# Nanobody mutations at the surface of a 2Fe-2S protein

The surface that this nanobody covers on its target, a 2Fe-2S iron-sulfur cluster-binding protein from Enterobacteriaceae, is assembled from helices, the loops around them and short stretches of strand. It mixes charged and polar side chains with a few hydrophobic ones. All structures and binding effects described here are computed predictions, with no experimental measurement behind them.

Target sequence, possibly one domain of the protein: NDPSLRHKVIFAKSGREEIWTTDKGTLLNFGEKLGVKMPSGCRVGQCGSCSTKVIAGNVQHLNGVEPSDEGAWLTCQCIPAGDITIDA

Starting nanobody (VHH, 118 residues): QVQLVQSGGGLVQAGGSLRLSCAASVRLSHLYEEGWYRQAPGKQRELVADISSNGNTYYADSGKGRFTISRDNAKNTVYLQMNRLKPEDTAVYYCHALWYLYNLHSAWGQGTQVTVSS

The predicted pose of the binder on its target:
Amino acid sequence: NDPSLRHKVIFAKSGREEIWTTDKGTLLNFGEKLGVKMPSGCRVGQCGSCSTKVIAGNVQHLNGVEPSDEGAWLTCQCIPAGDITIDA
Amino acid sequence: QVQLVQSGGGLVQAGGSLRLSCAASVRLSHLYEEGWYRQAPGKQRELVADISSNGNTYYADSGKGRFTISRDNAKNTVYLQMNRLKPEDTAVYYCHALWYLYNLHSAWGQGTQVTVSS
Repeated sequence: NDPSLRHKVIFAKSGREEIWTTDKGTLLNFGEKLGVKMPSGCRVGQCGSCSTKVIAGNVQHLNGVEPSDEGAWLTCQCIPAGDITIDA
Repeated sequence: QVQLVQSGGGLVQAGGSLRLSCAASVRLSHLYEEGWYRQAPGKQRELVADISSNGNTYYADSGKGRFTISRDNAKNTVYLQMNRLKPEDTAVYYCHALWYLYNLHSAWGQGTQVTVSS
């Protein structure tokens, strides 16, 4: 909601811990800009290729998009809703 | 309904320049970022450049040093200046905006073809 939102994102596979802010964009864009290997595909929420497990914490979805698999979220369609750990 | 209307693009010789434009139909509340993506035949859509609401820019390696993203807030328009174009820049280019109004929203432009001939 607030442009100043700051959330800690732990990338468990890569061993990175970084602060997400609204200017970083979607989780997919954030990881890619950091050089973290992020699965990607269509970026419109239809192919499922960006599906990534959220180990801890919650995400906020774009335009009401629902996750494709239990415990996994489309990183191209979401932002952190608080501090999170993702399997990337 | 927010619409992103793209213009620019077309056919250009290698080494040439193009400027792409993407105009939002209305001013976007709490804009997080806008960006340009591209998709070449048989490839996945990839980020080319984006610009945050406070003016911070990011460029993918494919266009770094050759491409410049900018925004005119008065016109609700984001631009991509592409210089020293190469045949491998041939793709459909899409603009994208991410913003917040009561909840999180995004939209894509309709796409514009850029073709760079050798």

Numbering runs sequentially along each chain and follows no antibody scheme. Mutations are always in the binder, and their contact partners are always in the target. Each mutant is built on the best design so far and compared with it.

## 1. E33Q and H105N

In the starting binder, Glu33 of CDR1 lies against the target's Gly25, hydrogen-bonds to Asn29 and forms a salt bridge with Lys33. His105 of CDR3 only grazes Leu62 and Asn63. With glutamine and asparagine in their places, the mutant is predicted to bind more weakly and is set aside.

No reliable pose emerges. Glutamine has the shape of glutamate without the charge, so losing the salt bridge is a plausible cause, though H105N may contribute.

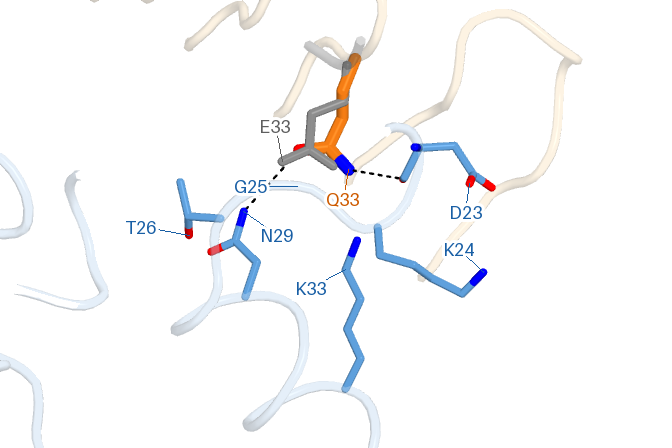
E33Q is shown near Gly25, Asn29 and Lys33, with the old side chain gray, the new one orange and target residues blue. Only one of the repeated predictions is pictured each time, with dashes for its possible hydrogen bonds; the text counts only contacts that most of the models share.

## 2. D50W and S106K

Asp50 in CDR2 also pairs with the target's Lys33, while Ser106 in CDR3 rests on Leu62 and hydrogen-bonds to Asn63. Replacing them with tryptophan and lysine is expected to hurt badly.

The complex cannot be modelled with confidence. Both mutations put a large side chain where a small polar one worked, and either could be responsible.

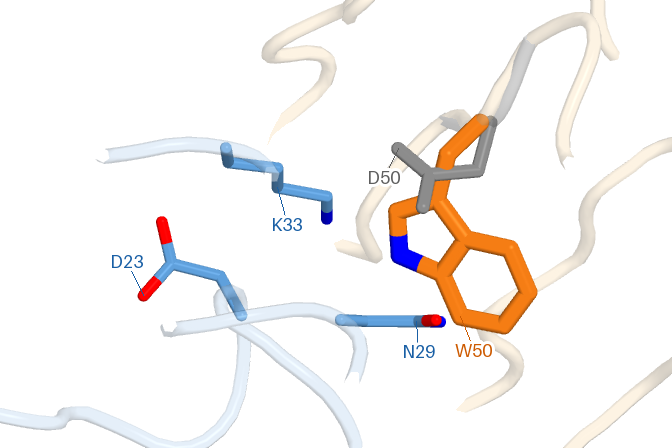
D50W is laid onto the earlier pose beside the target's Asp23, Asn29 and Lys33.

## 3. H30S and S53G

His30 in CDR1 brushes the target's Asn1, and Ser53 in CDR2 has no lasting partner. Both become smaller. The mutant is superior by the score and becomes the best design so far.

Neither new residue holds a steady contact, but the binder's Asn56 gains a hydrogen bond to Asp23. Glycine may let CDR2 settle differently, although the two mutations are not tested separately.

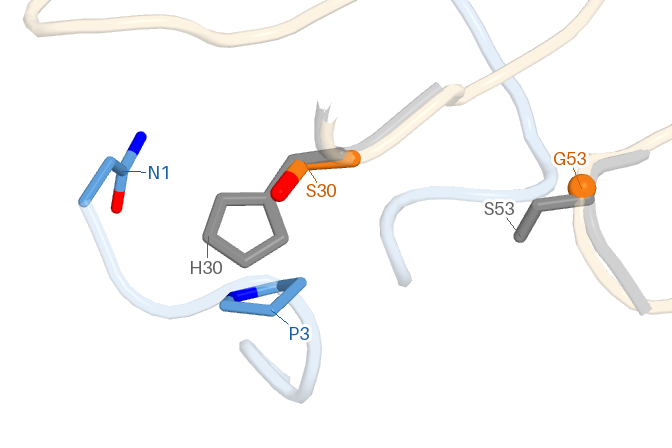
H30S and S53G are shown with the target's Asn1 and Pro3.

## 4. Y32I

Tyr32 in CDR1 packs against the target's Thr22. Exchanging its ring for a branched aliphatic side chain gives a mutant that is inferior by the score, so tyrosine stays.

Ile32 still packs against Thr22, and the contacts offer no clear explanation. In this pose, the smaller residue may simply cover less surface.

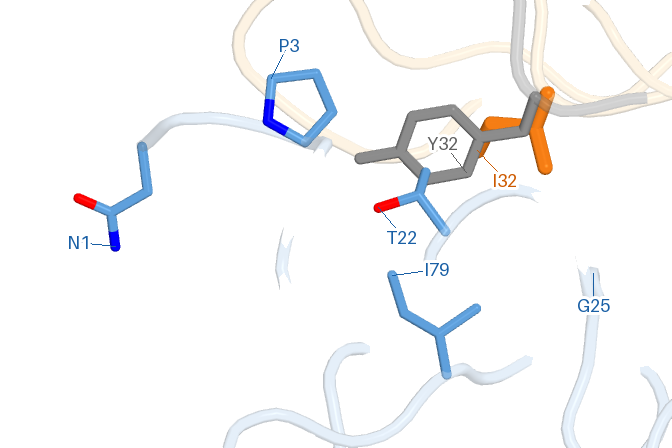
Y32I is shown among the target's Pro3, Thr22, Gly25 and Ile79.

## 5. Y32I and N54G

The same replacement of Tyr32, which sits on Thr22, is combined with glycine at Asn54, a CDR2 residue in light contact with the target's Asp23. Predicted binding is weaker, and neither mutation is kept.

Ile32 now only skims Thr22, Asp23 and Gly25, and Gly54 has no steady partner. Trimming both residues appears to loosen the fit.

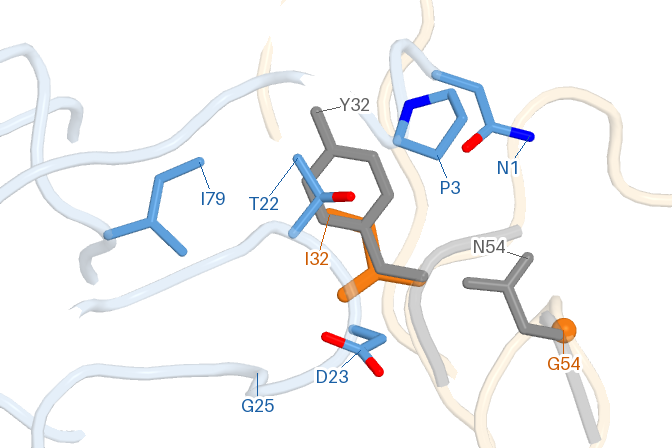
Y32I and N54G are shown near the target's Thr22, Asp23 and Gly25.

## 6. Y100I

Tyr100 in CDR3 leans on Asn1, at the start of the target chain. Isoleucine here is expected to hurt, and the mutant is dropped.

Ile100 makes only glancing contact with Asn1 and Gln60. It probably lacks the reach and broad face that the ring offers this end of the target.

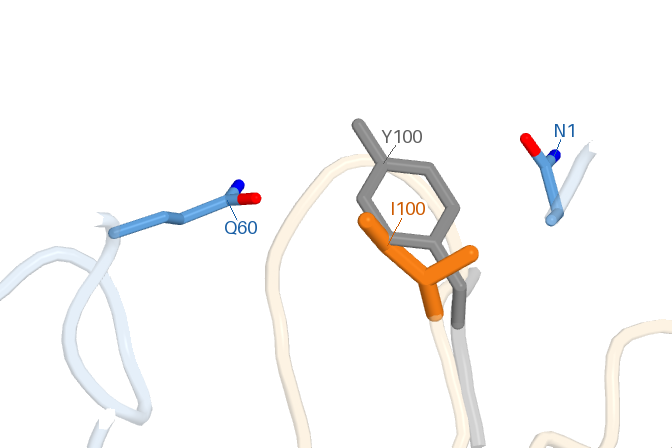
Y100I is shown with the target's Asn1 and Gln60.

## 7. Y32R, N54H and L104F

Tyr32 rests on the target's Thr22, and Asn54 grazes Asp23. Leu104 in CDR3 packs against Leu62 and Ile79 and shares a backbone hydrogen bond with Asn63. Changed to arginine, histidine and phenylalanine respectively, they give a mutant that is far inferior by the score.

There is no dependable pose to inspect. A charge at position 32 or a rigid ring at 104 could disrupt packing, but the blame cannot be assigned.

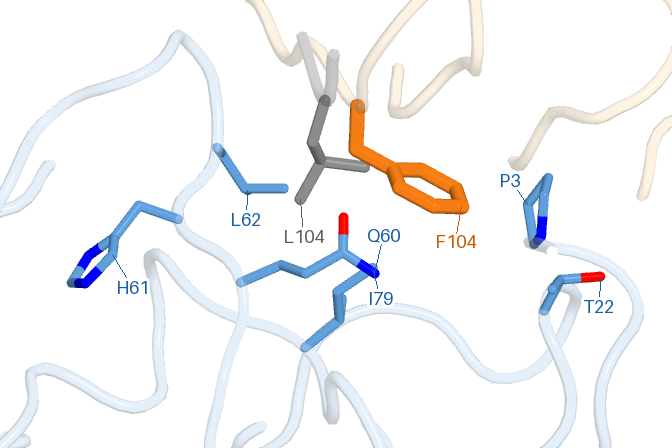
L104F is shown near the target's Gln60, His61, Leu62 and Ile79.

## 8. Y58Q

Tyr58 in CDR2 lies against the target's Lys33. With glutamine as the only change, the binder is predicted to bind much more weakly.

Its placement on the target becomes uncertain. An aromatic ring can support a lysine's hydrocarbon chain and attract its positive charge, and a flexible amide is probably a poor substitute.

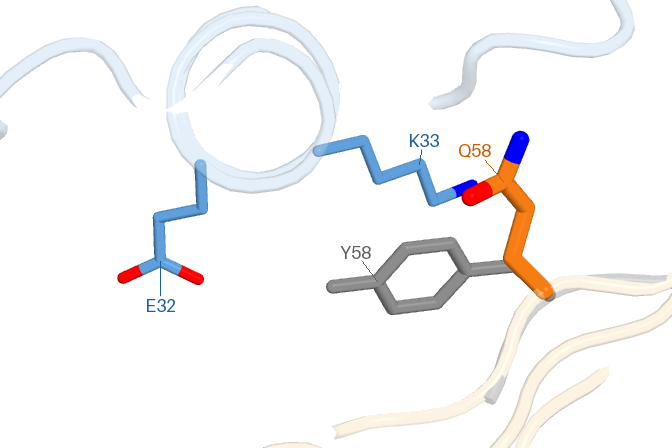
Y58Q is overlaid on the earlier pose next to the target's Glu32 and Lys33.

## 9. Y58N and N103D

Tyr58, packed on Lys33, now becomes asparagine, while Asn103, a CDR3 residue with no stable target contact, becomes aspartate. The pair is expected to hurt severely.

Again the model finds no convincing pose. Losing the ring may be enough to account for this, as with Y58Q, and the effect of the added charge is unknown.

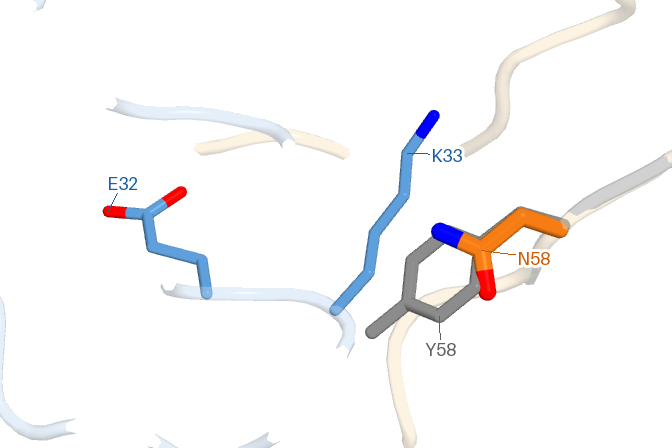
Y58N is placed on the earlier pose by the target's Glu32 and Lys33.

## 10. D50E

Asp50, the salt-bridge partner of the target's Lys33, is lengthened by one methylene group with its charge unchanged. By the score, this mutant is greatly inferior.

No trustworthy complex results. Negative charge alone is evidently not enough, and the failure of both glutamate and the tryptophan-bearing mutant suggests a site with little spare room.

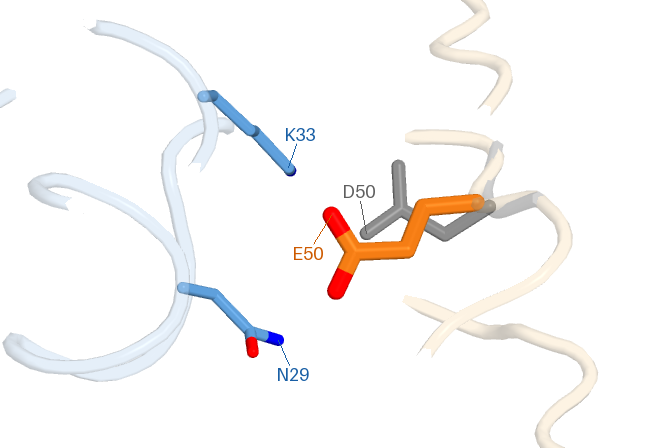
D50E is superimposed on the earlier pose with the target's Asn29 and Lys33.

## 11. S52I and N56G

Two CDR2 residues meet the target's Asp23: Ser52 packs against it and Asn56 hydrogen-bonds to it. Substituting isoleucine and glycine makes predicted binding far weaker.

The pose is unresolved. Glycine cannot supply a side-chain hydrogen bond, and isoleucine may crowd the aspartate, so either mutation could unseat the loop.

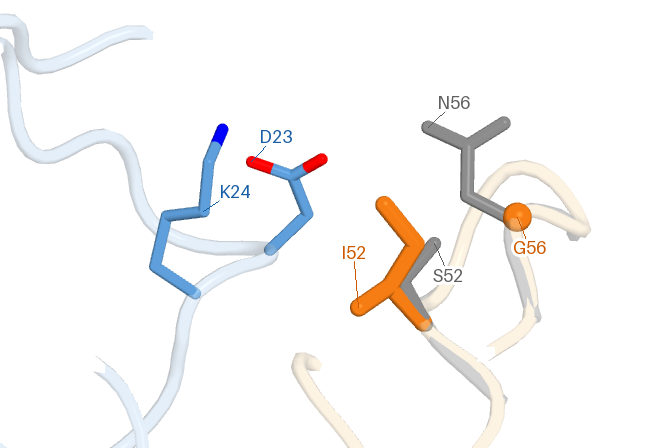
S52I and N56G are laid onto the earlier pose near the target's Asp23 and Lys24.

## 12. Y32F, D50E and S52Y

Tyr32, on the target's Thr22, loses its hydroxyl. Asp50, paired with Lys33, gets longer, and Ser52, on Asp23, becomes tyrosine. The combination is expected to do considerable harm.

It yields no credible pose. Because D50E has a similar effect alone, this says little about the two aromatic replacements.

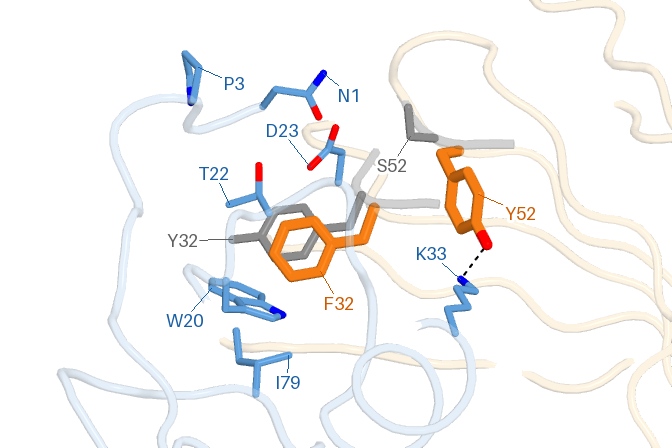
Y32F and S52Y are shown with the target's Thr22, Asp23, Lys33 and Ile79.

## 13. D50E and S52R

Glutamate again replaces Asp50 opposite the target's Lys33, this time with arginine replacing Ser52 beside Asp23. The mutant is predicted to bind much more weakly, leaving the H30S and S53G design in place.

Arginine could in principle pair with Asp23, but there is no firm pose to show it. Any benefit fails to offset what is probably the cost of D50E.

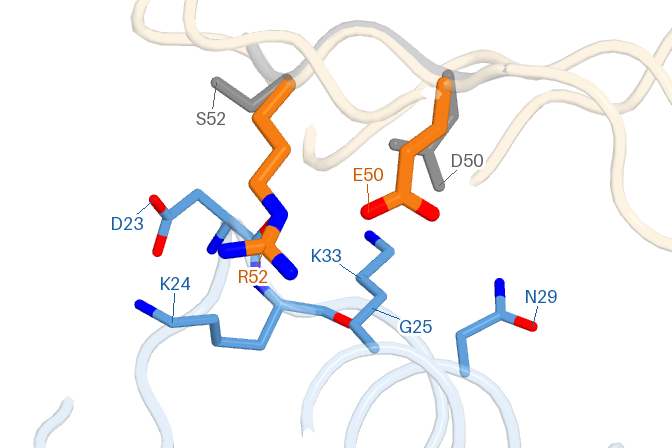
S52R and D50E are overlaid on the earlier pose near the target's Asp23, Asn29 and Lys33.

## 14. Y32I, S52V and N56K

Tyr32 packs on the target's Thr22, Ser52 packs on Asp23, and Asn56 hydrogen-bonds to Asp23. With isoleucine, valine and lysine at these positions, the mutant is predicted to bind more tightly, and all three are carried forward.

The pose shifts. Ile32 reaches Thr22, Gly25 and Ile79, Val52 sits on Lys24, Gly25 and Asn29, and Lys56 packs along Lys33, presumably through its hydrocarbon portion. In CDR1, the binder's Arg27 gains a salt bridge to Asp2, and Ser30 gains hydrogen bonds to Asp2 and the backbone of Pro3. Its Glu33, however, loses its hold on Gly25, Asn29 and Lys33.

Since Y32I alone is expected to hurt, the gain seems to depend on the combination. Compact branched side chains may allow a new fit around Gly25, which has no side chain to keep them away.

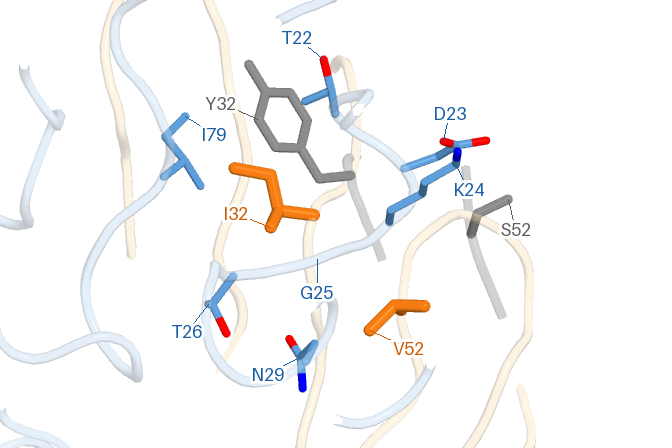
Y32I and S52V are shown against the target's Thr22, Lys24, Gly25, Asn29 and Ile79.

## 15. E33Q

In the shifted pose, the binder's Glu33 makes only faint contact with the target's Asn29. Converting its carboxylate to an amide is expected to help, and this mutant becomes the best design so far.

Gln33 hydrogen-bonds to Thr26, including its backbone, and to Asn29. Elsewhere, the binder's Tyr58 gains a hydrogen bond to Arg43, while framework Tyr37 loses one to that residue's backbone.

With the salt bridge already gone, the charge probably has little use, whereas an amide can both donate and accept hydrogen bonds. In mutant 1, the same mutation removed a working salt bridge and came with H105N.

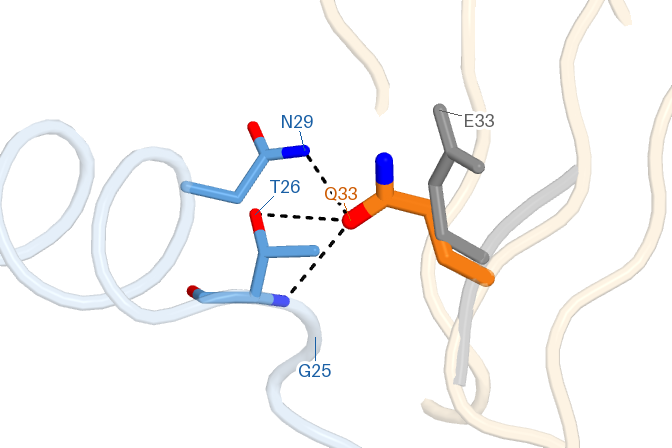
E33Q is shown with the target's Gly25, Thr26 and Asn29.

## 16. N54G, L101S and H105N

Asn54 now packs against the target's Asp23 and shares a backbone hydrogen bond with it. In CDR3, Leu101 covers Pro3, and His105 has no steady partner. Glycine, serine and asparagine in their places prove inferior by the score and are not kept.

Gly54 retains only the backbone bond, Ser101 leaves Pro3, and Asn105 just brushes Leu62. The binder's Arg27 and Ser30 lose their bonds to Asp2 and Pro3. Gains elsewhere, from Tyr37 to Arg43, Leu104 to Cys78 and Trp108 to Val44, apparently do not compensate.

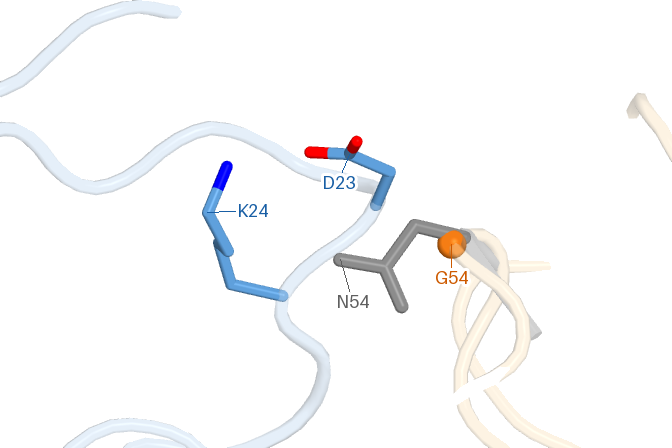
N54G is shown beside the target's Asp23 and Lys24.

## 17. N54G and L101S

Asn54, on the target's Asp23, and Leu101, on Pro3, are shortened as before, with His105 left alone. Binding is again predicted to be weaker, so H105N is not needed for the decline.

Gly54 keeps its backbone bond and the binder's Val52 picks up Asp23, but Ser101 has no lasting contact. Arg27 and Ser30 release Asp2, and Tyr100 comes off Pro3. Leu101 may help hold the target's N-terminal loop in place, although N54G could share responsibility.

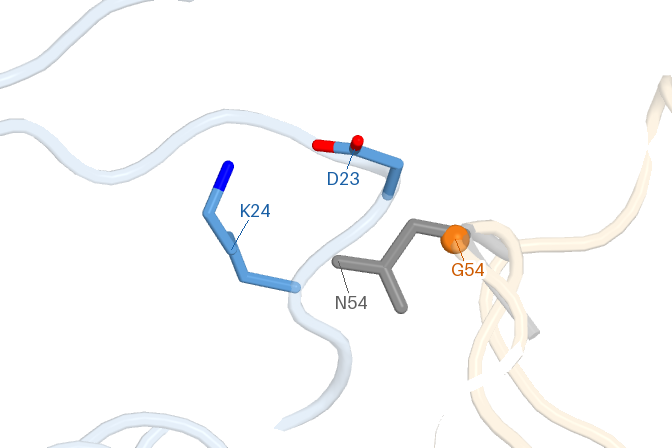
N54G is shown in this double mutant with the target's Asp23 and Lys24.

## 18. L104K

Leu104 nestles against the target's Gln60, His61, Leu62 and Ile79. A lysine here is expected to hurt greatly, and leucine is retained.

Lys104 makes no steady target contact. The binder's Ile32 picks up Leu62, Tyr100 reaches Ile79 and Tyr37 bonds to the backbone of Arg43, without making up the loss. A charged side chain likely prefers water to this partly hydrophobic patch.

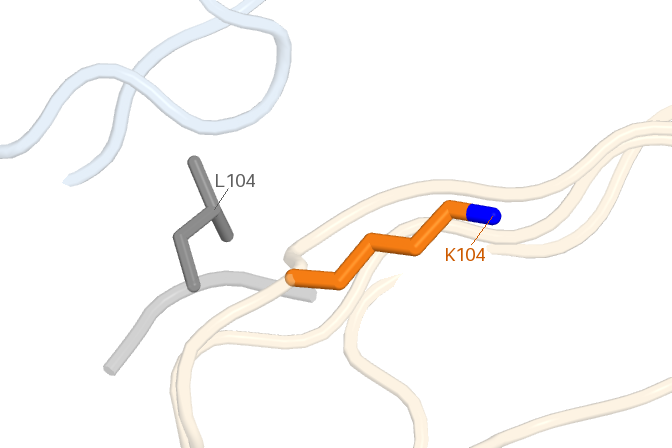
L104K is shown with the old binder laid onto the new pose and no target residue near enough to draw.

## The resulting design

Mutant 15 is the best overall, carrying H30S, Y32I, E33Q, S52V, S53G and N56K. It is far superior to the starting nanobody by the score, and its interface is predicted with confidence.

Final sequence: QVQLVQSGGGLVQAGGSLRLSCAASVRLSSLIQEGWYRQAPGKQRELVADIVGNGKTYYADSGKGRFTISRDNAKNTVYLQMNRLKPEDTAVYYCHALWYLYNLHSAWGQGTQVTVSS

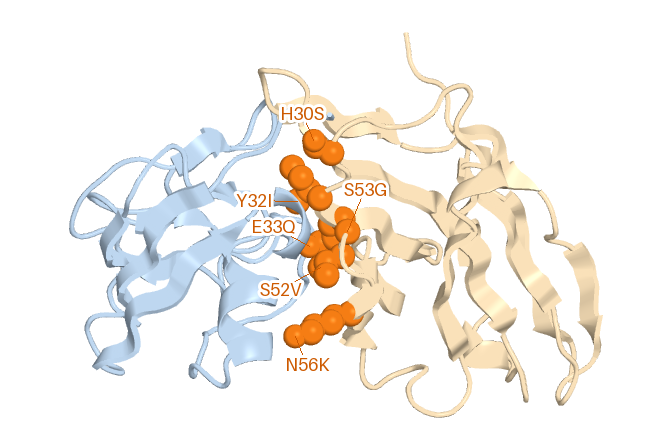
The whole final complex is shown with the target pale blue, the binder pale orange and side chains that differ from the start as orange spheres.

## What this target wants from a binder

Around the target's Thr22 to Asn29, the predictions favor compact branched residues at binder positions 32 and 52, introduced together with Lys56, which lies along Lys33. In that pose, a neutral amide at position 33 suits Thr26 and Asn29, while binder Gly53 and Asn54 hold Asp23 through backbone hydrogen bonds.

They also favor a short aspartate at binder position 50, finally bonded to Asn29, and tyrosine at 58, finally against Arg43, although both were varied only in the earlier pose. The target's N-terminal loop is held by Arg27 and Ser30 through polar bonds, and by Tyr100 and Leu101 through packing. Hydrophobic Leu104 covers the patch around the target's Leu62 and Ile79.

The changes to avoid, on these predictions, are a longer side chain at position 50, loss of the ring at 58 or 100, a positive charge at 104, and trimming 54 and 101 together. A mutation expected to hurt in one setting can still belong in a better design once its neighbors and the pose change.